# The antibody-facing surface of a STAS domain-containing protein

The target was a STAS domain-containing protein from Gammaproteobacteria, and the sequence used may be one domain of it. The binder was an antibody Fv, and residues are numbered sequentially along each chain.

Target sequence: MTVSISQTADFQVFGFSKDLTIFNVHDCLEQLQPVLEKKPEKVLLDLSEIEDIDTAGLQLVWWLVLQLQQQGMAKVTGADNGVVQRLLDIYQFEFPDNLE

Starting design: VH: QVQLQQSDAELVKPGASVKISCKASGYDADFYDLHWAKQKPEQGLEWIGYIQLVTGKAKYNEKFKGKATLTADKSSSTAYMQLNSLTSEDSAVYFCKRGSFGHWGQGTTLTVSS VL: DIQMTQSPASLSVSVGETVTITCRASENIGNRVAWYQQKQGKSPQLLVYAASRLKDGVPSRFSGSGSGTQYSLKINSLQSEDFGSYYCQHYYYVPLTFGGGTRLEIK

Predicted complex (target, then binder):
């Protein structure tokens, strides 16, 4: 299982680990659906434990950020490993700012 | 106004441990990782690691694994760095900073002296 | 790990001159480069991020450029308040690393 769902303080945390690829993005989204239906106001998407990601995985994270930002705040953290960064660079893509 | 307030300078003996604090204010600290860096006067800057304040998860530069331990108190928006088994090589100014780049705390000078 | 090689290590220059400081990354870092100024006894202050984006409030005489593995910070028409140390830093993936620094001294 490559997604974890937790709550700490007033944050909803989605942790993604190991693989986030075409082979499991549907399963990840299916597990996230009940929480997404509650329309959480503060969400942290944690990519720090990802070992492999493809275009489908990147699209899922981006789509989640966009949906969650319609109703609250959402930020990506831990996009700090080579696998994630090389994919972002290939598509010249940056997540909305977790800096400045 | 973003503010990272670090604890006061420390003078310690070799072999001891020290714990440096960094309190975040003026922004929603739970959304930002807190990074730590070491600066020796003649050797420049080294990245130590970061901690996610809301989850308590940390990542470390391999050079500092076993030397540094990063923790956080979510309720006070305060991060801590413990440095163990201190030697003169650990004498430096230590900074916390918000995120992978950006705002820095004022620095905490550590002097390890026999 | 990505190494950042910064040059020159020091410069002695006059007010009004144009200065260029360079950093070479050991691999492509996708413009994830920050430049800092550090005055003696103070913490680093962000000047430029994303290789070329000037932080709000930084004088326009500062500019960043570059791509891939080669990046530069340029200071046009140097002012007396610009002396101090300058560092590049990549933030592509961990571990983050800094250039060795450039000490800028006013003649």
């Amino acid at each position: 299982m490559t997604v974890s769902i937790s709550q700490t303080a007033d944050f909803q945390v989605f942790g993604f680990s190991k693989d986030l690829t075409i082979f499991n993005v549907h399963d990840c989204l299916e597990q996230l659906q009940p929480v997404l239906e509650k329309k959480p106001e503060k969400v942290l998407l944690d990519l720090s434990e990802i070992e492999d990601i493809d275009t489908a995985g990147l699209q899922l994270v981006w789509w989640l950020v966009l949906q969650l930002q319609q109703q609250g705040m959402a930020k990506v953290t831990g996009a700090d490993n080579g696998v994630v960064q090389r994919l972002l660079d290939i598509y010249q893509f940056e997540f909305p700012d977790n800096l400045e | 106004q973003v503010q990272l307030q670090q604890s006061d300078a420390e003078l310690v003996k070799p072999g001891a441990s020290v714990k440096i604090s960094c309190k975040a204010s003026g922004y929603d600290a739970d959304f930002y990782d807190l990074h730590w860096a070491k600066q020796k006067p003649e050797q420049g800057l080294e990245w130590i690691g970061y901690i996610q304040l809301v989850t308590g998860k940390a990542k470390y530069n391999e050079k500092f694994k076993g030397k540094a331990t990063l923790t956080a108190d979510k309720s006070s928006s305060t991060a801590y760095m413990q440095l163990n088994s201190l030697t003169s090589e650990d004498s430096a100014v230590y900074f916390c900073k918000r995120g992978s780049f950006g705002h820095w705390g004022q620095g905490t000078t550590l002097t390890v002296s026999s | 790990d990505i190494q950042m090689t910064q040059s020159p290590a020091s410069l002695s220059v006059s007010v009004g001159e144009t200065v260029t400081i360079t950093c070479r990354a050991s691999e492509n870092i996708g413009n994830r480069v920050a430049w800092y100024q550090q005055k003696q006894g103070k913490s680093p202050q962000l000047l430029v991020y994303a290789a070329s984006r000037l932080k709000d409030g930084v004088p326009s005489r500062f500019s960043g450029s570059g791509s891939g593995t080669q990046y530069s910070l340029k200071i046009n028409s140097l002012q007396s308040e610009d002396f101090g140390s300058y560092y590049c830093q990549h933030y592509y993936y961990v571990p983050l690393t800094f250039g060795g620094g450039t000490r800028l001294e006013i003649k």

Every structure and every binding change described here was computed by a prediction model; nothing was measured in the lab.

## Heavy-chain CDR-H3 and CDR-H2

The starting design served as the first incumbent, meaning the best design so far. The first change was F101H, in heavy-chain CDR-H3. Phe101 had made no steady contact with the target in the incumbent's pose. Affinity annotation (F101H): a predicted decline from the incumbent, which stayed in place. The new His101 did pack against target Glu100, while a salt bridge between heavy-chain Lys59 and target Asp80 disappeared. Histidine is more polar than phenylalanine, which may suit this spot less well, although the contacts alone do not settle it.

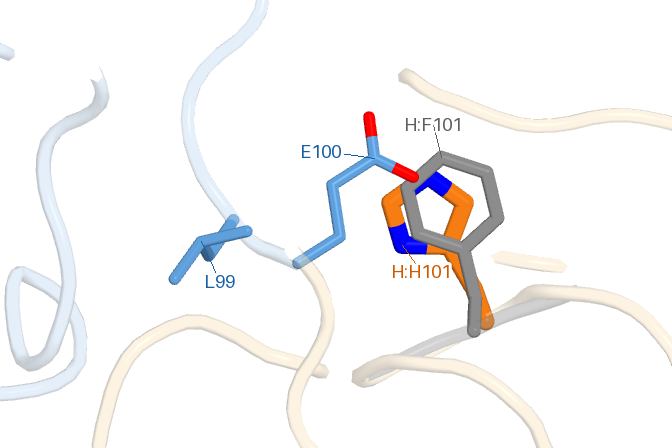
Heavy-chain F101H, with the old side chain in gray, the new one in orange, and target residues Leu99 and Glu100 in blue. Only one of the repeated predictions is pictured each time, with dashes for its possible hydrogen bonds; the text goes by what most predictions agree on, which may be fewer bonds.

The next design carried V54D, in heavy-chain CDR-H2. Val54 had packed against target Phe11, and its backbone had hydrogen-bonded to target Thr8. The model suggested that V54D left affinity for the target far lower than before, so the change was dropped. It gave no reliable pose for Asp54, so there were no new contacts to read. A likely reason is that a charged carboxylate is a poor replacement for a greasy side chain resting on a phenylalanine.

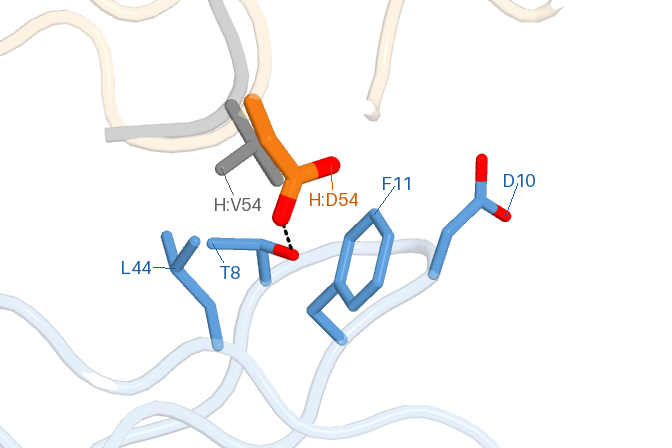
Heavy-chain V54D, shown with target residues Thr8, Asp10, Phe11 and Leu44.

The third design returned to CDR-H3 with F101G, again replacing a Phe101 that had no steady target contact. What F101G did, basically, was reduce predicted binding by a large margin, and the incumbent stayed. Gly101 also made no steady contact, and the Lys59 salt bridge with target Asp80 was lost once more. Glycine removes the whole aromatic side chain, so the result hints that the ring mattered in some way the listed contacts do not show.

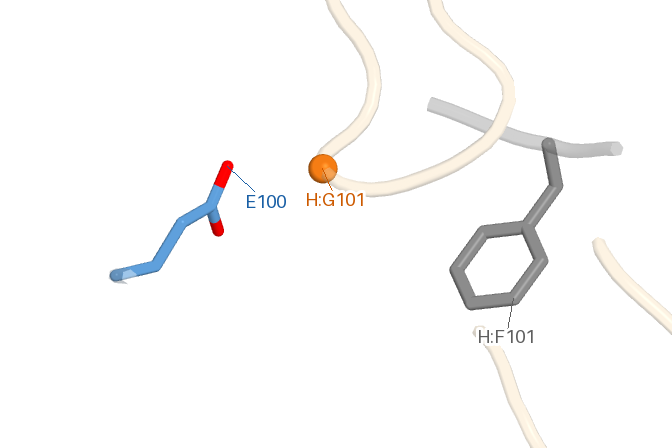
Heavy-chain F101G, with the old binder laid onto the new pose and target residue Glu100 drawn.

## Light-chain CDR-L1 and CDR-L2

The fourth design carried R32I, in light-chain CDR-L1. Arg32 had hydrogen-bonded to target Gln85. For the binder carrying R32I, the association with the target was predicted to be disfavored relative to the incumbent, which was kept. Ile32 packed against target Gly82, Val83 and Arg86, but the whole pose shifted. Heavy-chain Asp28 lost its salt bridge with target Lys42, and heavy-chain Asp30 and Phe31 no longer packed on target Phe11. In partial exchange, heavy-chain Gln52 hydrogen-bonded to target Ser48 and Val54 packed on target Leu44. Isoleucine cannot replace arginine's polar, charged end, which may be why its added packing was not enough.

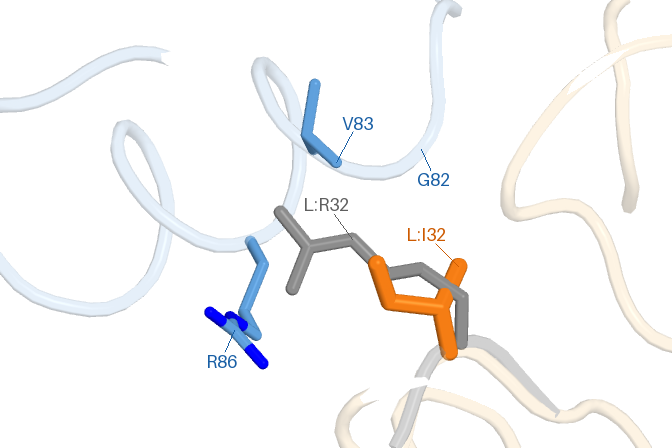
Light-chain R32I, with the old binder laid onto the new pose and target residues Gly82, Val83 and Arg86 drawn.

The fifth design carried R53Y, in light-chain CDR-L2. Arg53 sat at the edge of the interface, in only light contact with target Glu94. Against the incumbent, R53Y was predicted to leave the binder a much poorer one, and it was not carried forward. The model could not place Tyr53 with confidence. The change removed a positive charge near an acidic residue, which may have contributed, but so slight a contact hardly explains so large a drop.

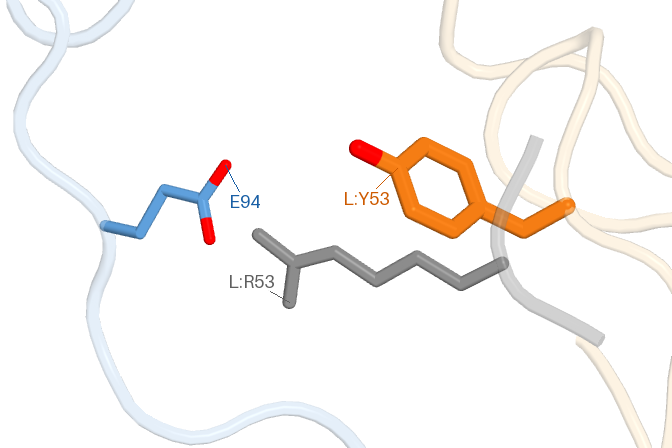
Light-chain R53Y, shown with target residue Glu94.

## Heavy-chain CDR-H2 and CDR-H1

The sixth design carried K57E, in CDR-H2. Lys57 had formed a salt bridge with target Asp46. Affinity annotation (K57E): a steep predicted decline from the incumbent, which held its place. No trustworthy pose came back for Glu57. The change swapped an attractive pair of charges for two negative ones, and repulsion is the probable cause.

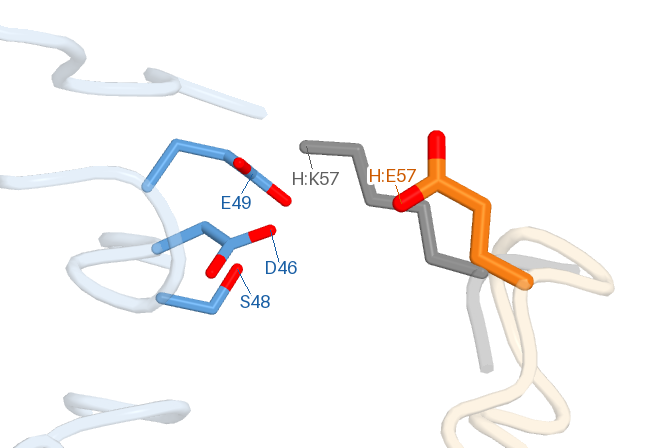
Heavy-chain K57E, shown with target residues Asp46, Ser48 and Glu49.

The seventh design carried Y32F, in CDR-H1. Tyr32 had lightly touched target Lys75, Leu99 and Glu100. The model suggested that Y32F left affinity for the target higher than before, so this design became the new incumbent. Phe32 itself kept only a light touch on Lys75. Elsewhere, light-chain Leu46 and Tyr49 now packed on target Leu99, while heavy-chain Asp28 lost its salt bridge with Lys42. The change removes a single hydroxyl and keeps the ring, so a less polar side chain may simply have suited this place better; the direct contacts do not prove it.

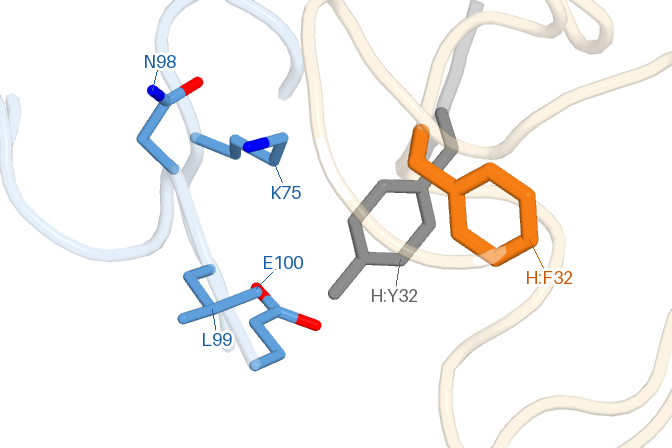
Heavy-chain Y32F, shown with target residues Lys75, Asn98, Leu99 and Glu100.

The eighth design added Y50N, in CDR-H2, to the new incumbent. Tyr50 had both hydrogen-bonded to and packed against target Asp80. What Y50N did, basically, was reduce predicted binding, and the incumbent remained. Asn50 kept the hydrogen bond but lost the packing. Heavy-chain Asp30 and Asp33 now lay near target Asp10 and Asp80, acid beside acid; Val54 gained packing on Thr8, and light-chain Leu46 came away from Leu99. The smaller side chain probably gave up useful aromatic surface.

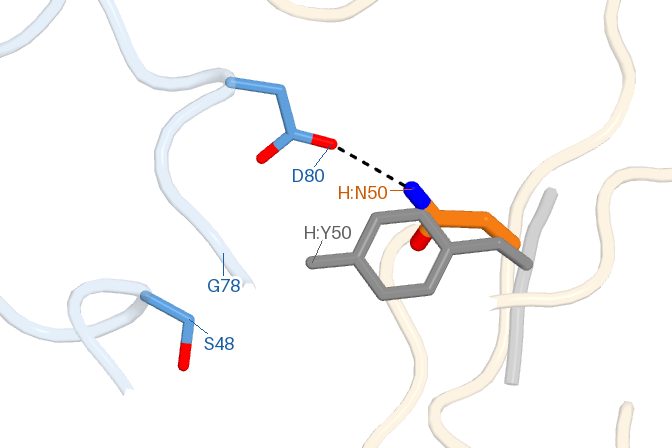
Heavy-chain Y50N, shown with target residues Ser48, Gly78 and Asp80.

The ninth design carried D33Y, in CDR-H1. Asp33 had hydrogen-bonded to target Thr77. For the binder carrying D33Y, the association with the target was predicted to be strongly disfavored relative to the incumbent, which stayed. Tyr33 had no dependable pose. Tyrosine is far bulkier than aspartate, so it may not have fitted where the smaller residue did.

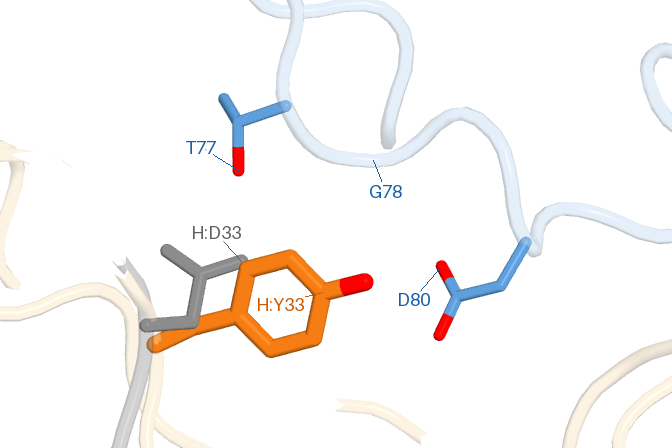
Heavy-chain D33Y, shown with target residues Thr77, Gly78 and Asp80.

The tenth design carried F31E, also in CDR-H1. Phe31 had packed across target Phe11, Lys42, Met73, Ala74 and Lys75. Against the incumbent, F31E was predicted to leave the binder a much poorer one, and it was set aside. Glu31 gained a salt bridge with Lys42 and still packed on Phe11, Met73 and Lys75. Heavy-chain Lys59 also gained a salt bridge, with target Glu49, but Tyr50 lost both its contacts with Asp80 and Asp30 lost its packing on Phe11. The new charge pairs apparently did not repay the loss of a large aromatic side chain on a mostly greasy patch.

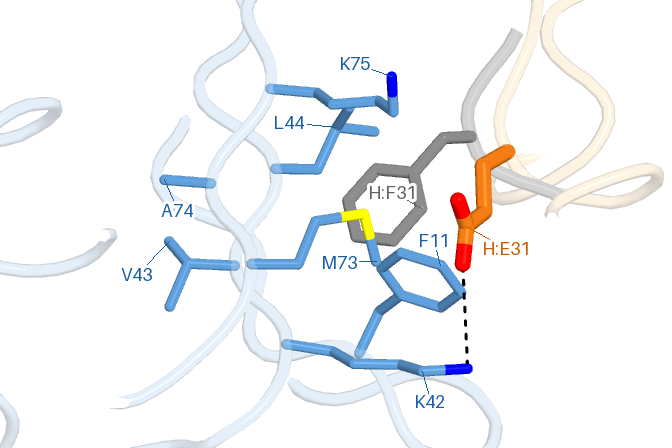
Heavy-chain F31E, shown with target residues Phe11, Lys42, Val43, Leu44, Met73, Ala74 and Lys75.

## Light-chain CDR-L1 and CDR-L3, and the heavy-chain loops again

The eleventh design carried G30L, in light-chain CDR-L1. Gly30 had only grazed target Asp89. Affinity annotation (G30L): a large predicted decline from the incumbent, which was retained. Leu30 packed on Asp89, but light-chain Asn28 lost its hydrogen bond to that same residue and Leu46 lost its packing on Leu99. A bulky, greasy side chain beside an acid probably displaced better-matched polar contact.

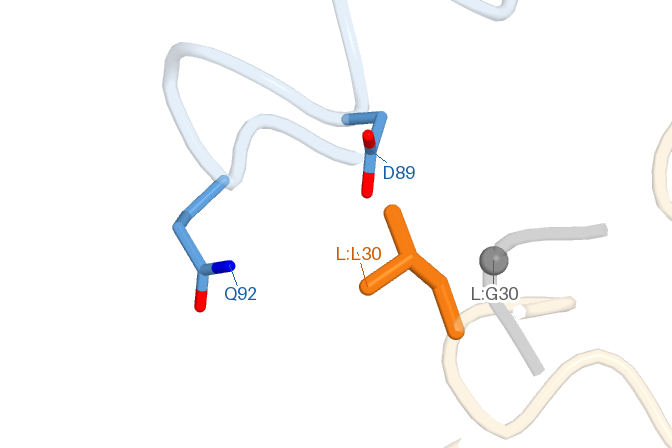
Light-chain G30L, shown with target residues Asp89 and Gln92.

The twelfth design carried Y92T, in light-chain CDR-L3. Tyr92 had packed on target Gln85. The model suggested that Y92T left affinity for the target far lower than before, and the incumbent stayed. Thr92 could not be placed confidently. Threonine is small and offers little surface for packing, a plausible reason for the drop.

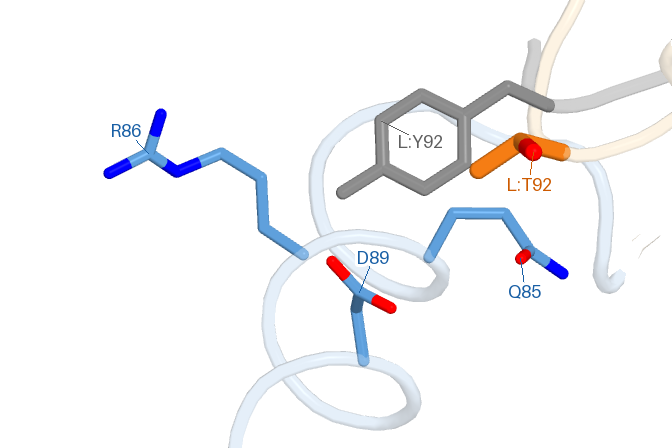
Light-chain Y92T, shown with target residues Gln85, Arg86 and Asp89.

The thirteenth design carried Q52L, in heavy-chain CDR-H2. Gln52 had hydrogen-bonded to target Asp46. What Q52L did, basically, was reduce predicted binding sharply, so it was not kept. Leu52 packed on target Leu44, and the backbone of Val54 regained a hydrogen bond to Thr8, but Asp33 lost its bond to Thr77. Leucine cannot hydrogen-bond through its side chain, which probably left Asp46 poorly served.

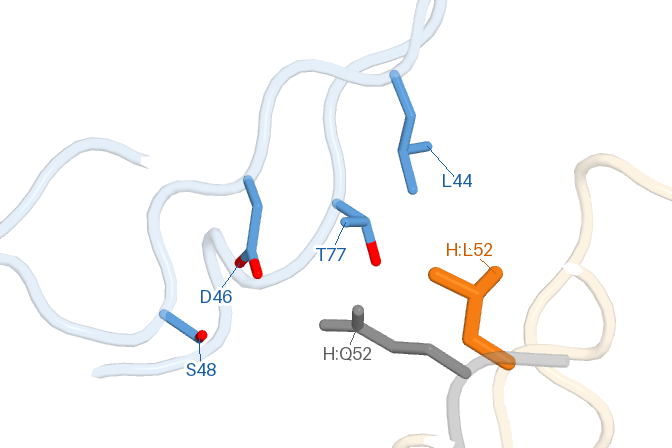
Heavy-chain Q52L, shown with target residues Leu44, Asp46, Ser48 and Thr77.

The fourteenth design carried Y92L, at the same light-chain position as Y92T and again replacing a tyrosine packed on Gln85. For the binder carrying Y92L, the association with the target was predicted to be favored over the incumbent, and it took over that role. Leu92 packed on both Gln85 and Arg86. Heavy-chain Tyr27 gained packing on Met73, and Asp28 formed a salt bridge with Lys75. Several polar links vanished: Lys59 with Asp80, light-chain Asn28 with Asp89, and the light-chain Arg32 side chain with the backbone of Phe93. Leucine's compact, greasy side chain may suit this spot, offering more hydrocarbon surface than threonine.

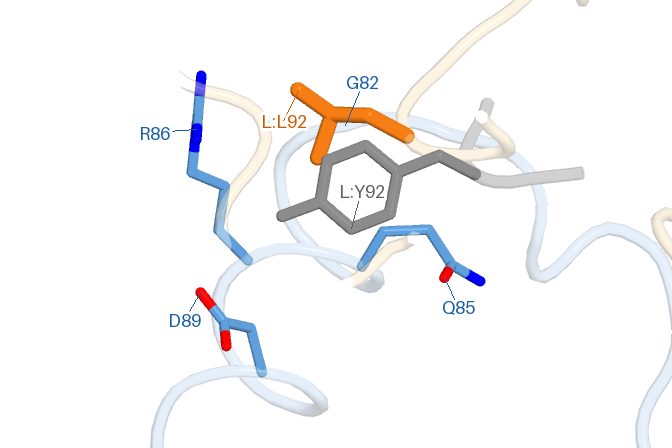
Light-chain Y92L, shown with target residues Gly82, Gln85, Arg86 and Asp89.

The fifteenth design added S100A, in heavy-chain CDR-H3. Ser100 had made only passing contact with target Asp80. Against the incumbent, S100A was predicted to leave the binder essentially unchanged, so the incumbent was kept. Ala100 made no steady contact. The Lys59 salt bridge with Asp80 returned, and light-chain Leu92 and Tyr93 packed on Gly82 and Asn81. Removing a hydroxyl that did little at the interface would be expected to matter little.

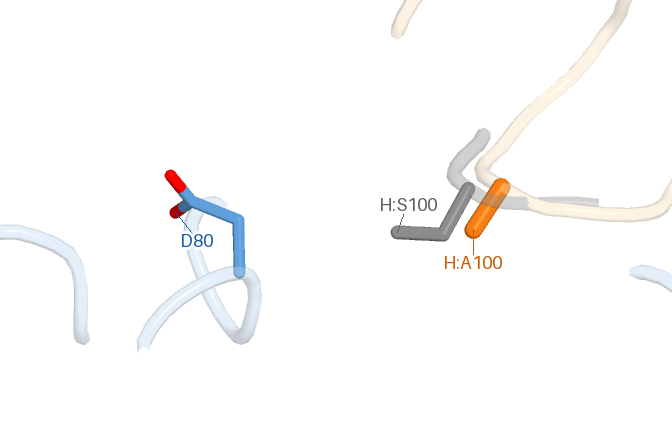
Heavy-chain S100A, shown with target residue Asp80.

## The final design and what this target wants

The overall best was the fourteenth design, which carried heavy-chain Y32F and light-chain Y92L and was predicted to bind better than the starting design.

Final design: VH: QVQLQQSDAELVKPGASVKISCKASGYDADFFDLHWAKQKPEQGLEWIGYIQLVTGKAKYNEKFKGKATLTADKSSSTAYMQLNSLTSEDSAVYFCKRGSFGHWGQGTTLTVSS VL: DIQMTQSPASLSVSVGETVTITCRASENIGNRVAWYQQKQGKSPQLLVYAASRLKDGVPSRFSGSGSGTQYSLKINSLQSEDFGSYYCQHYLYVPLTFGGGTRLEIK

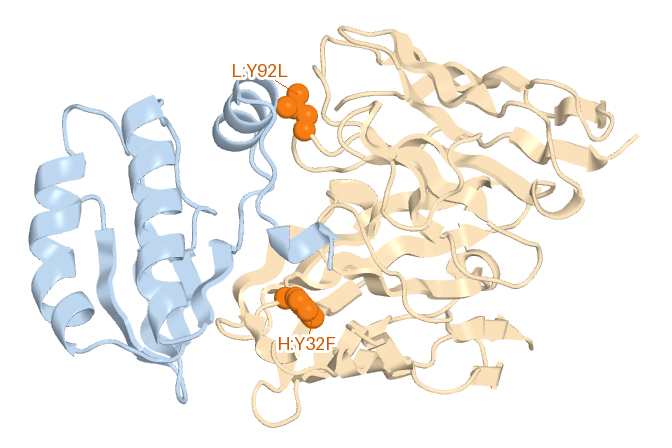
The whole final complex, with the target in pale blue, the binder in pale orange, and the changed side chains, heavy-chain Phe32 and light-chain Leu92, as orange spheres.

The predictions favor a heavy chain that combines greasy and charged contacts. Position 31 wants a large aromatic, spread over Phe11, Met73 and the neighboring lysines, and position 54 wants a small hydrophobic side chain near Phe11 and Leu44. Beside them, position 57 wants a positive charge for Asp46, and position 52 a polar side chain that can hydrogen-bond to it. Position 50 favors an aromatic against Asp80, and position 33 favors the original aspartate over a bulky tyrosine. Position 101 favors phenylalanine, which in the final model packs on Asn98 and Leu99; position 32 favors phenylalanine over tyrosine, for reasons less clear.

On the light chain, position 92 favors leucine over tyrosine, and both over threonine. Arginine is preferred at 32 and 53, and glycine at 30, though the case at 53 rests on thin contact evidence.

What to avoid is acid facing Asp46 or the Phe11 patch, and bulk at heavy-chain 33 or light-chain 30. New contacts are also weak evidence by themselves: several designs gained packing or a salt bridge and were still predicted to bind worse, while both improved designs lost a salt bridge.